The target is a bacterial protein of the pyridoxamine 5'-phosphate oxidase family. The site combines its N-terminal helix, a strand-loop-strand segment with exposed acidic residues, and a helix further along the chain.

Target sequence: MLTEKFYEVLNHEGVVSIVSWGVDEAHVTCTWNSYLVVTADERILIPAAGMNSTEKDVNQNDRVKLTLGAREVMGYNNYLGTGFEIGGNAKFLTIGSEYDMMKDKYPFLNRVLEITITSAKQLL

The binder is a nanobody, numbered sequentially here, and it starts as: QVQLVESGGALVQPGGSLRLSCAASGFTSSIVFARWYRQAPGKEREWVAGIDYDIDKMSYEDSVEGRFTISRDDARNTVYLQMNSLKPEDTAVYYCAALERLRPHYKYLYWGQGTQVTVSS

A model of the two together, with the target as the first chain:
Amino acid sequence: MLTEKFYEVLNHEGVVSIVSWGVDEAHVTCTWNSYLVVTADERILIPAAGMNSTEKDVNQNDRVKLTLGAREVMGYNNYLGTGFEIGGNAKFLTIGSEYDMMKDKYPFLNRVLEITITSAKQLL
Amino acid sequence: QVQLVESGGALVQPGGSLRLSCAASGFTSSIVFARWYRQAPGKEREWVAGIDYDIDKMSYEDSVEGRFTISRDDARNTVYLQMNSLKPEDTAVYYCAALERLRPHYKYLYWGQGTQVTVSS
Repeated sequence: MLTEKFYEVLNHEGVVSIVSWGVDEAHVTCTWNSYLVVTADERILIPAAGMNSTEKDVNQNDRVKLTLGAREVMGYNNYLGTGFEIGGNAKFLTIGSEYDMMKDKYPFLNRVLEITITSAKQLL
Repeated sequence: QVQLVESGGALVQPGGSLRLSCAASGFTSSIVFARWYRQAPGKEREWVAGIDYDIDKMSYEDSVEGRFTISRDDARNTVYLQMNSLKPEDTAVYYCAALERLRPHYKYLYWGQGTQVTVSS
């Protein structure tokens, strides 16, 4: 379940790291906090225009990890700065109403990275 | 001031039906989605159903699919949860939540106070 603190983080720009590993070594790519689009059924949609290694990994093993944060958001022990680790199952979309909606928002994309969330943990 | 107010919770027998309402007021911009959650005593709050306003898509948690229907009435600014074939395990406080789009990158999730549904076995 994504908490209100998570949405506070999304309201500040930052870098989202995306980790996949398929069956071999880990690959890391990135996107922006502002590119994460949360759905009504607790999925995350991300515009993708590259991510070729990520896609190859996901086609073999759909598990992924994401990290994101914002220095402007209050964390643990009343220290400013917090972030999240998101675990999930990923796939790439090329058709459908959600693809069309995302393409309208981010015309540069050629796929949408869909993450079905399995865990969300506040890290800081 | 944004408010979400749930109503319609009641005591019903197994197999019965209820319709929950979530009346929204005070929103100054568009709603991105609305959701129903529930929380049984001693359990974590769990997602039950969602409706995406941008693509008009409804989604359900597996144990309620086919029995529950989420819908909206934009004229009344209200979200509904029609609950049919109720079971004792559906007993919980039901909460409405809605995400307001303030700007392309700014979003705020609002919660109602909840309404009690009790299905006696």

All structures and outcomes below are computed predictions, so real binding may differ. Each variant is made from the best design so far, the parent sequence.

The first variant combines S59G, H105T and L109W, whose original residues rest against target Asp41, Ser34 and Tyr7, respectively. The takeaway is that predicted binding deteriorates sharply. No reliable pose emerges, so there are no new contacts to read, and the blame can't be divided.

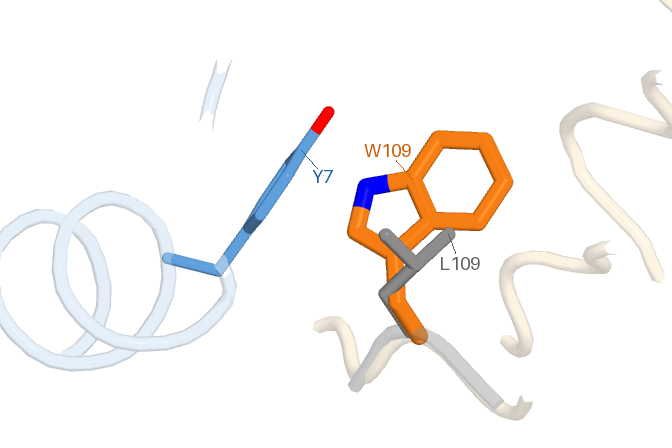
L109W laid onto the parent's pose near target Tyr7, with the old side chain gray, the new one orange and the target blue. The close-ups each come from a single predicted structure, whose polar contacts are dashed; only those that persist from model to model count as bonds in the text.

Next come D52E, L99I and Y108S. Binder Asp52 grazes target Ala40, Leu99 sits against target Tyr7, and Tyr108 has no steady partner. The computed call is strongly unfavorable, with no dependable placement of the binder. Leu99 has the firmest contact to lose, making its edit a suspect.

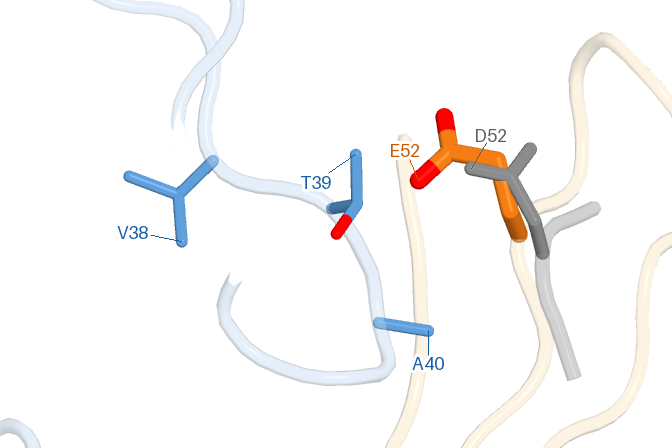
D52E beside target Val38, Thr39 and Ala40.

H105D and L109I alter the CDR3 residues lying against target Ser34 and Tyr7. Binding-wise, this variant is predicted to be badly impaired. Its pose is uncertain, but either a new charge or a branch closer to the backbone could disturb the loop's fit.

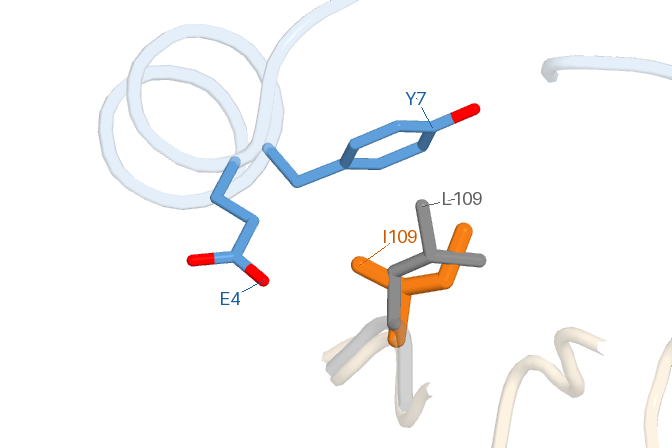
L109I beside target Glu4 and Tyr7.

F33P, R35K and H105G go in together. In CDR1, Phe33 covers target Val38, Thr39 and Ala40, while Arg35 hydrogen-bonds to the backbone of the latter two and pairs with target Glu42. Binder His105 meets target Ser34. Following these edits, the modelled complex shows much weaker binding and no trustworthy pose. Proline removes an aromatic surface and lysine offers fewer hydrogen bonds, and either could contribute.

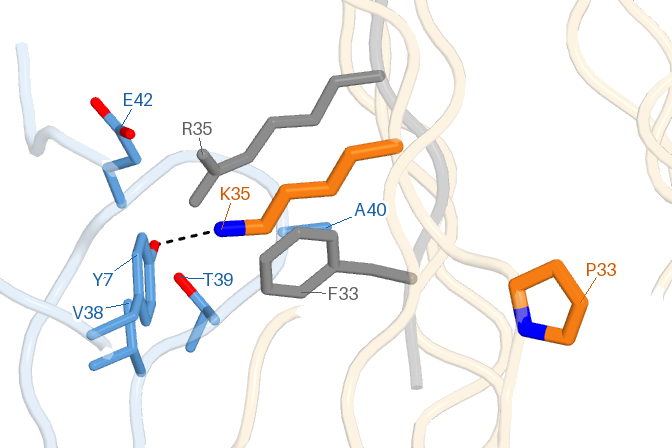
R35K and F33P with target Tyr7, Val38, Thr39, Ala40 and Glu42.

Now take G50F, K107E and L109I. Binder Gly50 just reaches target Ala40, Lys107 hydrogen-bonds through its backbone to target Asn11, and Leu109 leans on target Tyr7. The prediction puts this variant far below the parent sequence, without a clear pose. Crowding at position 50 is one possible cause.

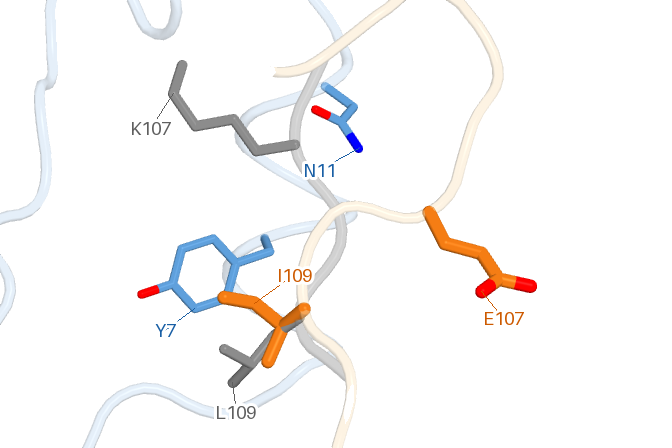
L109I and K107E laid onto the parent's pose, near target Tyr7 and Asn11.

G50V, H105T and L109W replace the residues next to target Ala40, Ser34 and Tyr7. The changes seem to hurt predicted binding greatly, leaving the pose unresolved. H105T and L109W also appear in the first variant, which casts suspicion on them without clearing G50V.

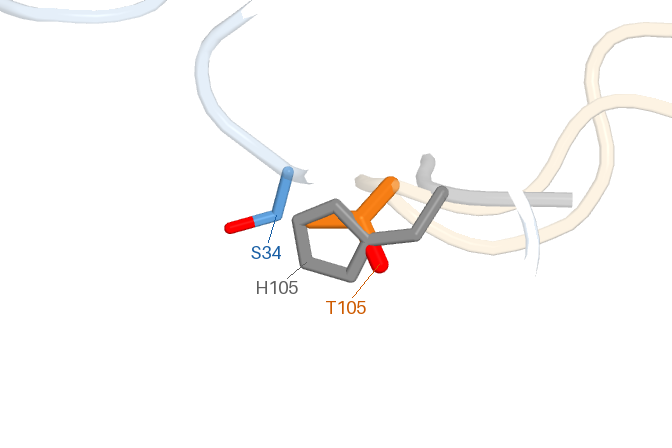
H105T beside target Ser34.

F33Y adds a hydroxyl to the ring covering target Val38, Thr39 and Ala40. Here, expected binding deteriorates steeply, and no convincing complex forms. The ring probably occupies a snug spot with no room or partner for a polar tip.

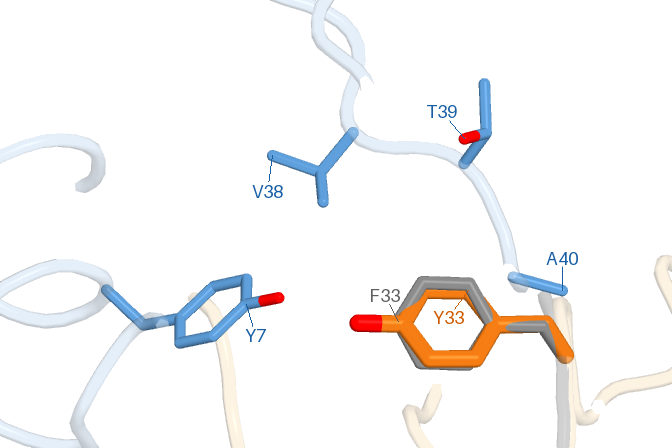
F33Y laid onto the parent's pose, with target Tyr7, Val38, Thr39 and Ala40.

L109F swaps a CDR3 leucine that leans on target Tyr7. The call on predicted binding is favorable, and this becomes the parent sequence. Phe109 keeps the contact, and binder Arg35 gains a hydrogen bond to the same tyrosine. A flat ring may fit against it better than leucine does.

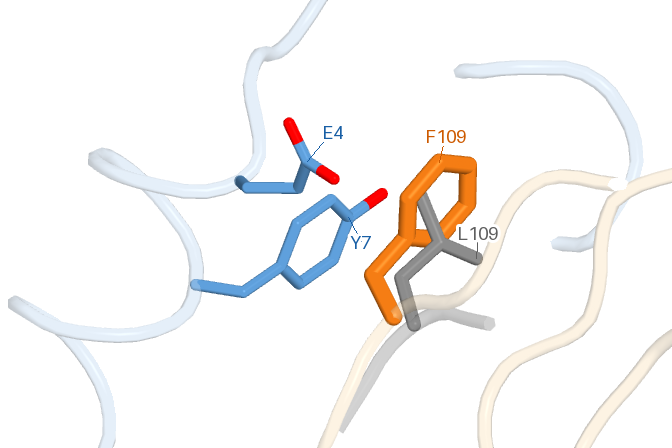
L109F beside target Glu4 and Tyr7.

H105Y and K107T follow. Binder His105 now only brushes target Leu10, Asn11 and Ser34, while Lys107 makes its backbone bond to that asparagine. Modelled binding is severely impaired, with no reliable pose. The contacts don't explain this well, though both side chains may help shape CDR3.

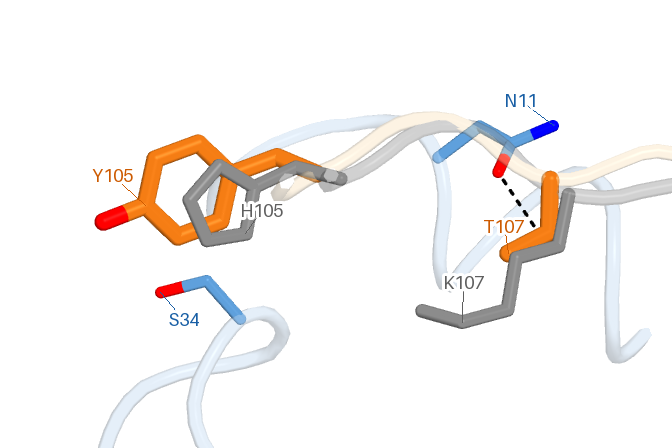
H105Y and K107T near target Asn11 and Ser34.

D54E lengthens a CDR2 aspartate that hardly reaches target Lys105, and F109L removes the ring lying on target Tyr7. Following both, the complex shows about the same predicted binding, so the parent sequence stays. Glu54 forms a salt bridge with target Lys105, Leu109 retains the tyrosine contact, and binder His105 settles against target Ser34. The new bridge may offset the lost ring.

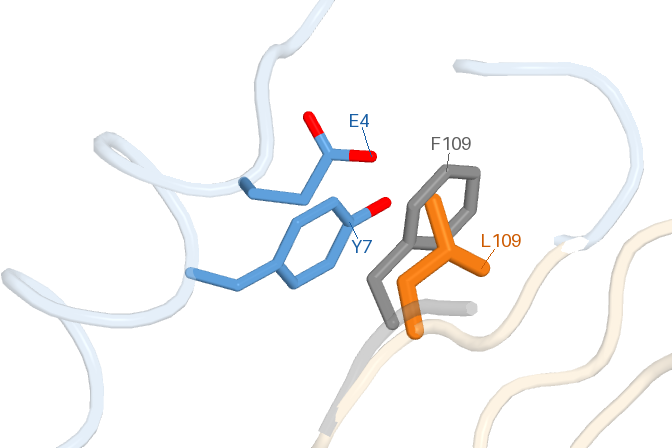
F109L beside target Glu4 and Tyr7.

D56N neutralizes a CDR2 residue with no lasting target contact. It leaves the binder's expected affinity on par with the parent sequence and isn't kept. Asn56 finds no partner either, so this charge probably matters little.

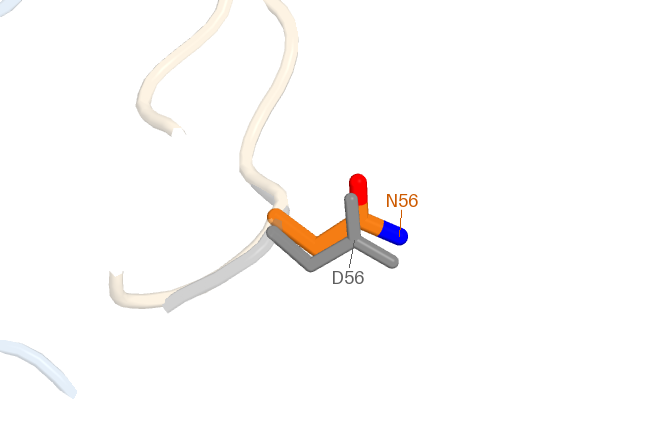
D56N, with no target residue close enough to draw.

L99I moves the branch in a CDR3 side chain that sits against target Tyr7. The edit seems to hurt badly in the prediction, and the binder can't be placed with confidence. Since the two residues are isomers, shape is the likely issue. This edit could also account for the second variant's result.

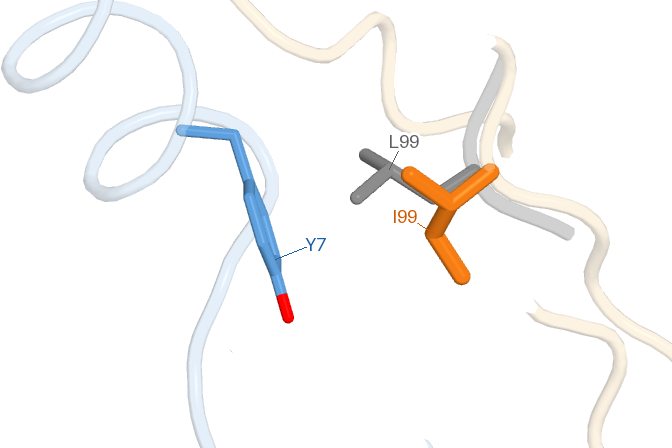
L99I laid onto the parent's pose beside target Tyr7.

Consider S29G, D52L and Y108K. Binder Ser29 has no steady contact, Asp52 skims target Ala40, and Tyr108 skims target Asn11. The takeaway is that predicted binding improves, and all three edits carry forward. Gly29 and Lys108 make no stable contact, but Leu52 nestles against target Met101. Binder Phe33 and Trp47 gain packing with target Tyr7 and Ala40, respectively, and Asp54 bridges to target Lys105. Giving the methionine a hydrophobic neighbor is a plausible reason, though D52L isn't tested alone.

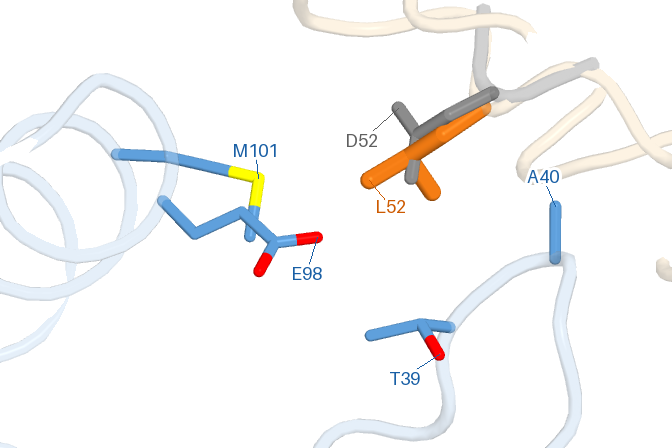
D52L with target Thr39, Ala40, Glu98 and Met101.

R35Q and D54E are next. Binder Arg35 bonds to target Tyr7, Glu42 and the backbone of Thr39 and Ala40, while Asp54 contacts target Met101 and Lys105. The computed call is favorable, giving a new parent sequence. Gln35 keeps only the backbone bond and packing at target Ala40, and Glu54 retains both partners. Binder Ser59 gains a hydrogen bond to target Asp41, while Trp111 leaves target Glu4. With so much given up, the contacts don't readily explain the gain.

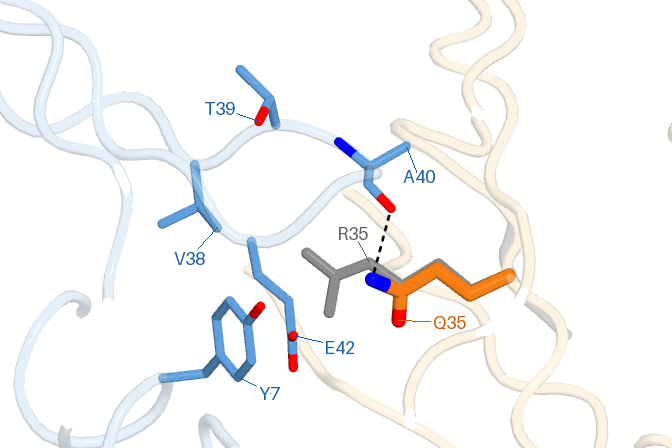
R35Q with target Tyr7, Val38, Thr39, Ala40 and Glu42.

K107G and F109L change the lysine whose backbone bonds to target Asn11 and the ring now spanning target Glu4 and Tyr7. Binding-wise, the variant is predicted to be heavily impaired. Gly107 keeps the bond, but Leu109 reaches only the tyrosine, and the pose shifts. A floppier loop with a smaller anchor may be responsible.

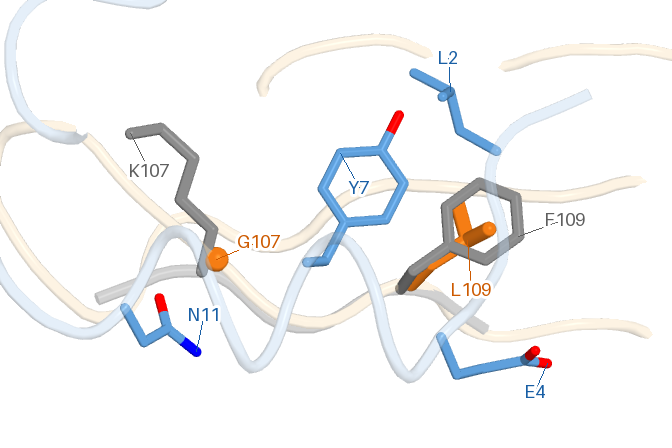
F109L and K107G with target Leu2, Glu4, Tyr7 and Asn11.

Q35L, E54M and K107L replace residues bonded to target Ala40, Lys105 and Asn11, respectively. Following these edits, the complex shows far poorer computed binding. Leu107 preserves the backbone bond. Leu35 and Met54 still pack but lose their hydrogen bond and salt bridge, and binder Tyr37 loses its bond to target Glu42. Packing alone apparently doesn't replace those polar links.

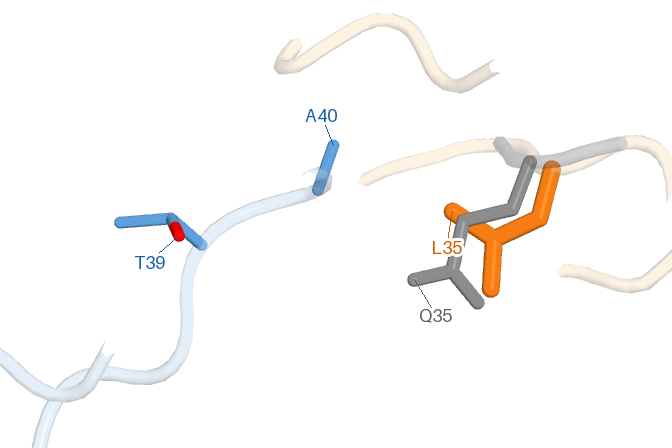
Q35L beside target Thr39 and Ala40.

Another variant carries I31V, Q35R and L52D. Binder Ile31 has no regular partner, Gln35 bonds to target Ala40, and Leu52 lies against target Met101. Predicted binding is roughly on par with the parent sequence, which stays. Val31 remains unengaged, Arg35 regains hydrogen bonds to target Tyr7 and Thr39, and Asp52 only grazes target Thr39 and Ala40. Packing grows at target Ser34 and Glu4 but shrinks at Ala40, Glu98 and Met101, so gains and losses may cancel.

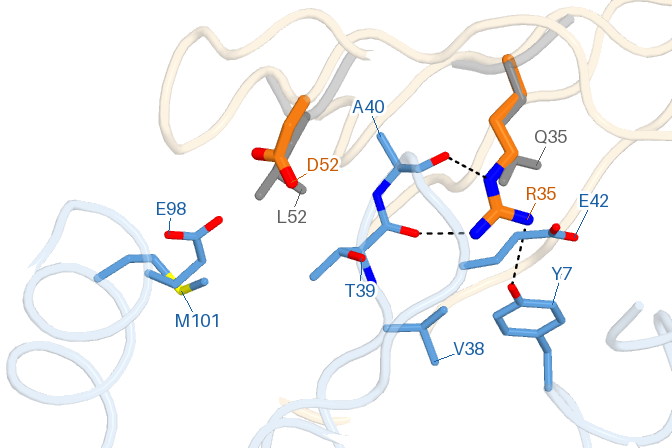
Q35R and L52D with target residues including Tyr7, Thr39, Ala40 and Met101.

The best design overall carries S29G, R35Q, D52L, D54E, Y108K and L109F, and is predicted to bind far better than the start: QVQLVESGGALVQPGGSLRLSCAASGFTGSIVFAQWYRQAPGKEREWVAGILYEIDKMSYEDSVEGRFTISRDDARNTVYLQMNSLKPEDTAVYYCAALERLRPHYKKFYWGQGTQVTVSS

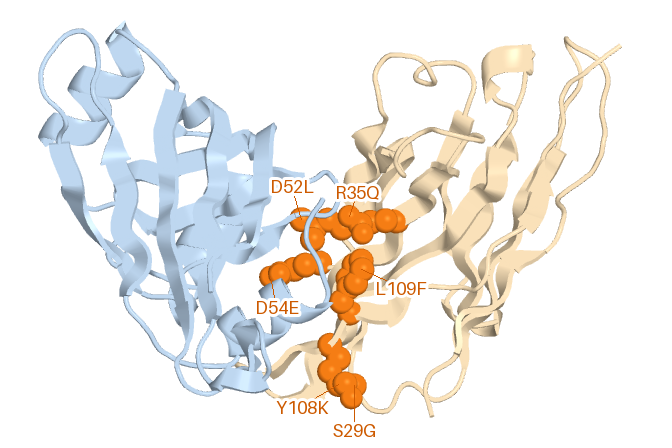
The final complex, with the target pale blue, the binder pale orange and side chains that differ from the start as orange spheres.

For this target, the predictions favor closely fitted hydrophobic side chains around its Tyr7, namely binder Phe33, Leu99 and Phe109. Along the target's Ala40 to Glu42 stretch they favor hydrogen-bond donors: glutamine or arginine at binder position 35, supported by Tyr37, Trp47 and Ser59. On the later helix, binder Leu52 and Ile55 cover target Met101, while Glu54 and Lys57 pair with target Lys105 and Glu98.

The clearest things to avoid are tyrosine at binder position 33 and isoleucine at 99, each very costly to predicted binding on its own. Making positions 35 and 54 nonpolar looks risky too. The predictions also favor keeping binder His105 and Lys107, since every variant that changes either fares far worse, although always alongside other edits.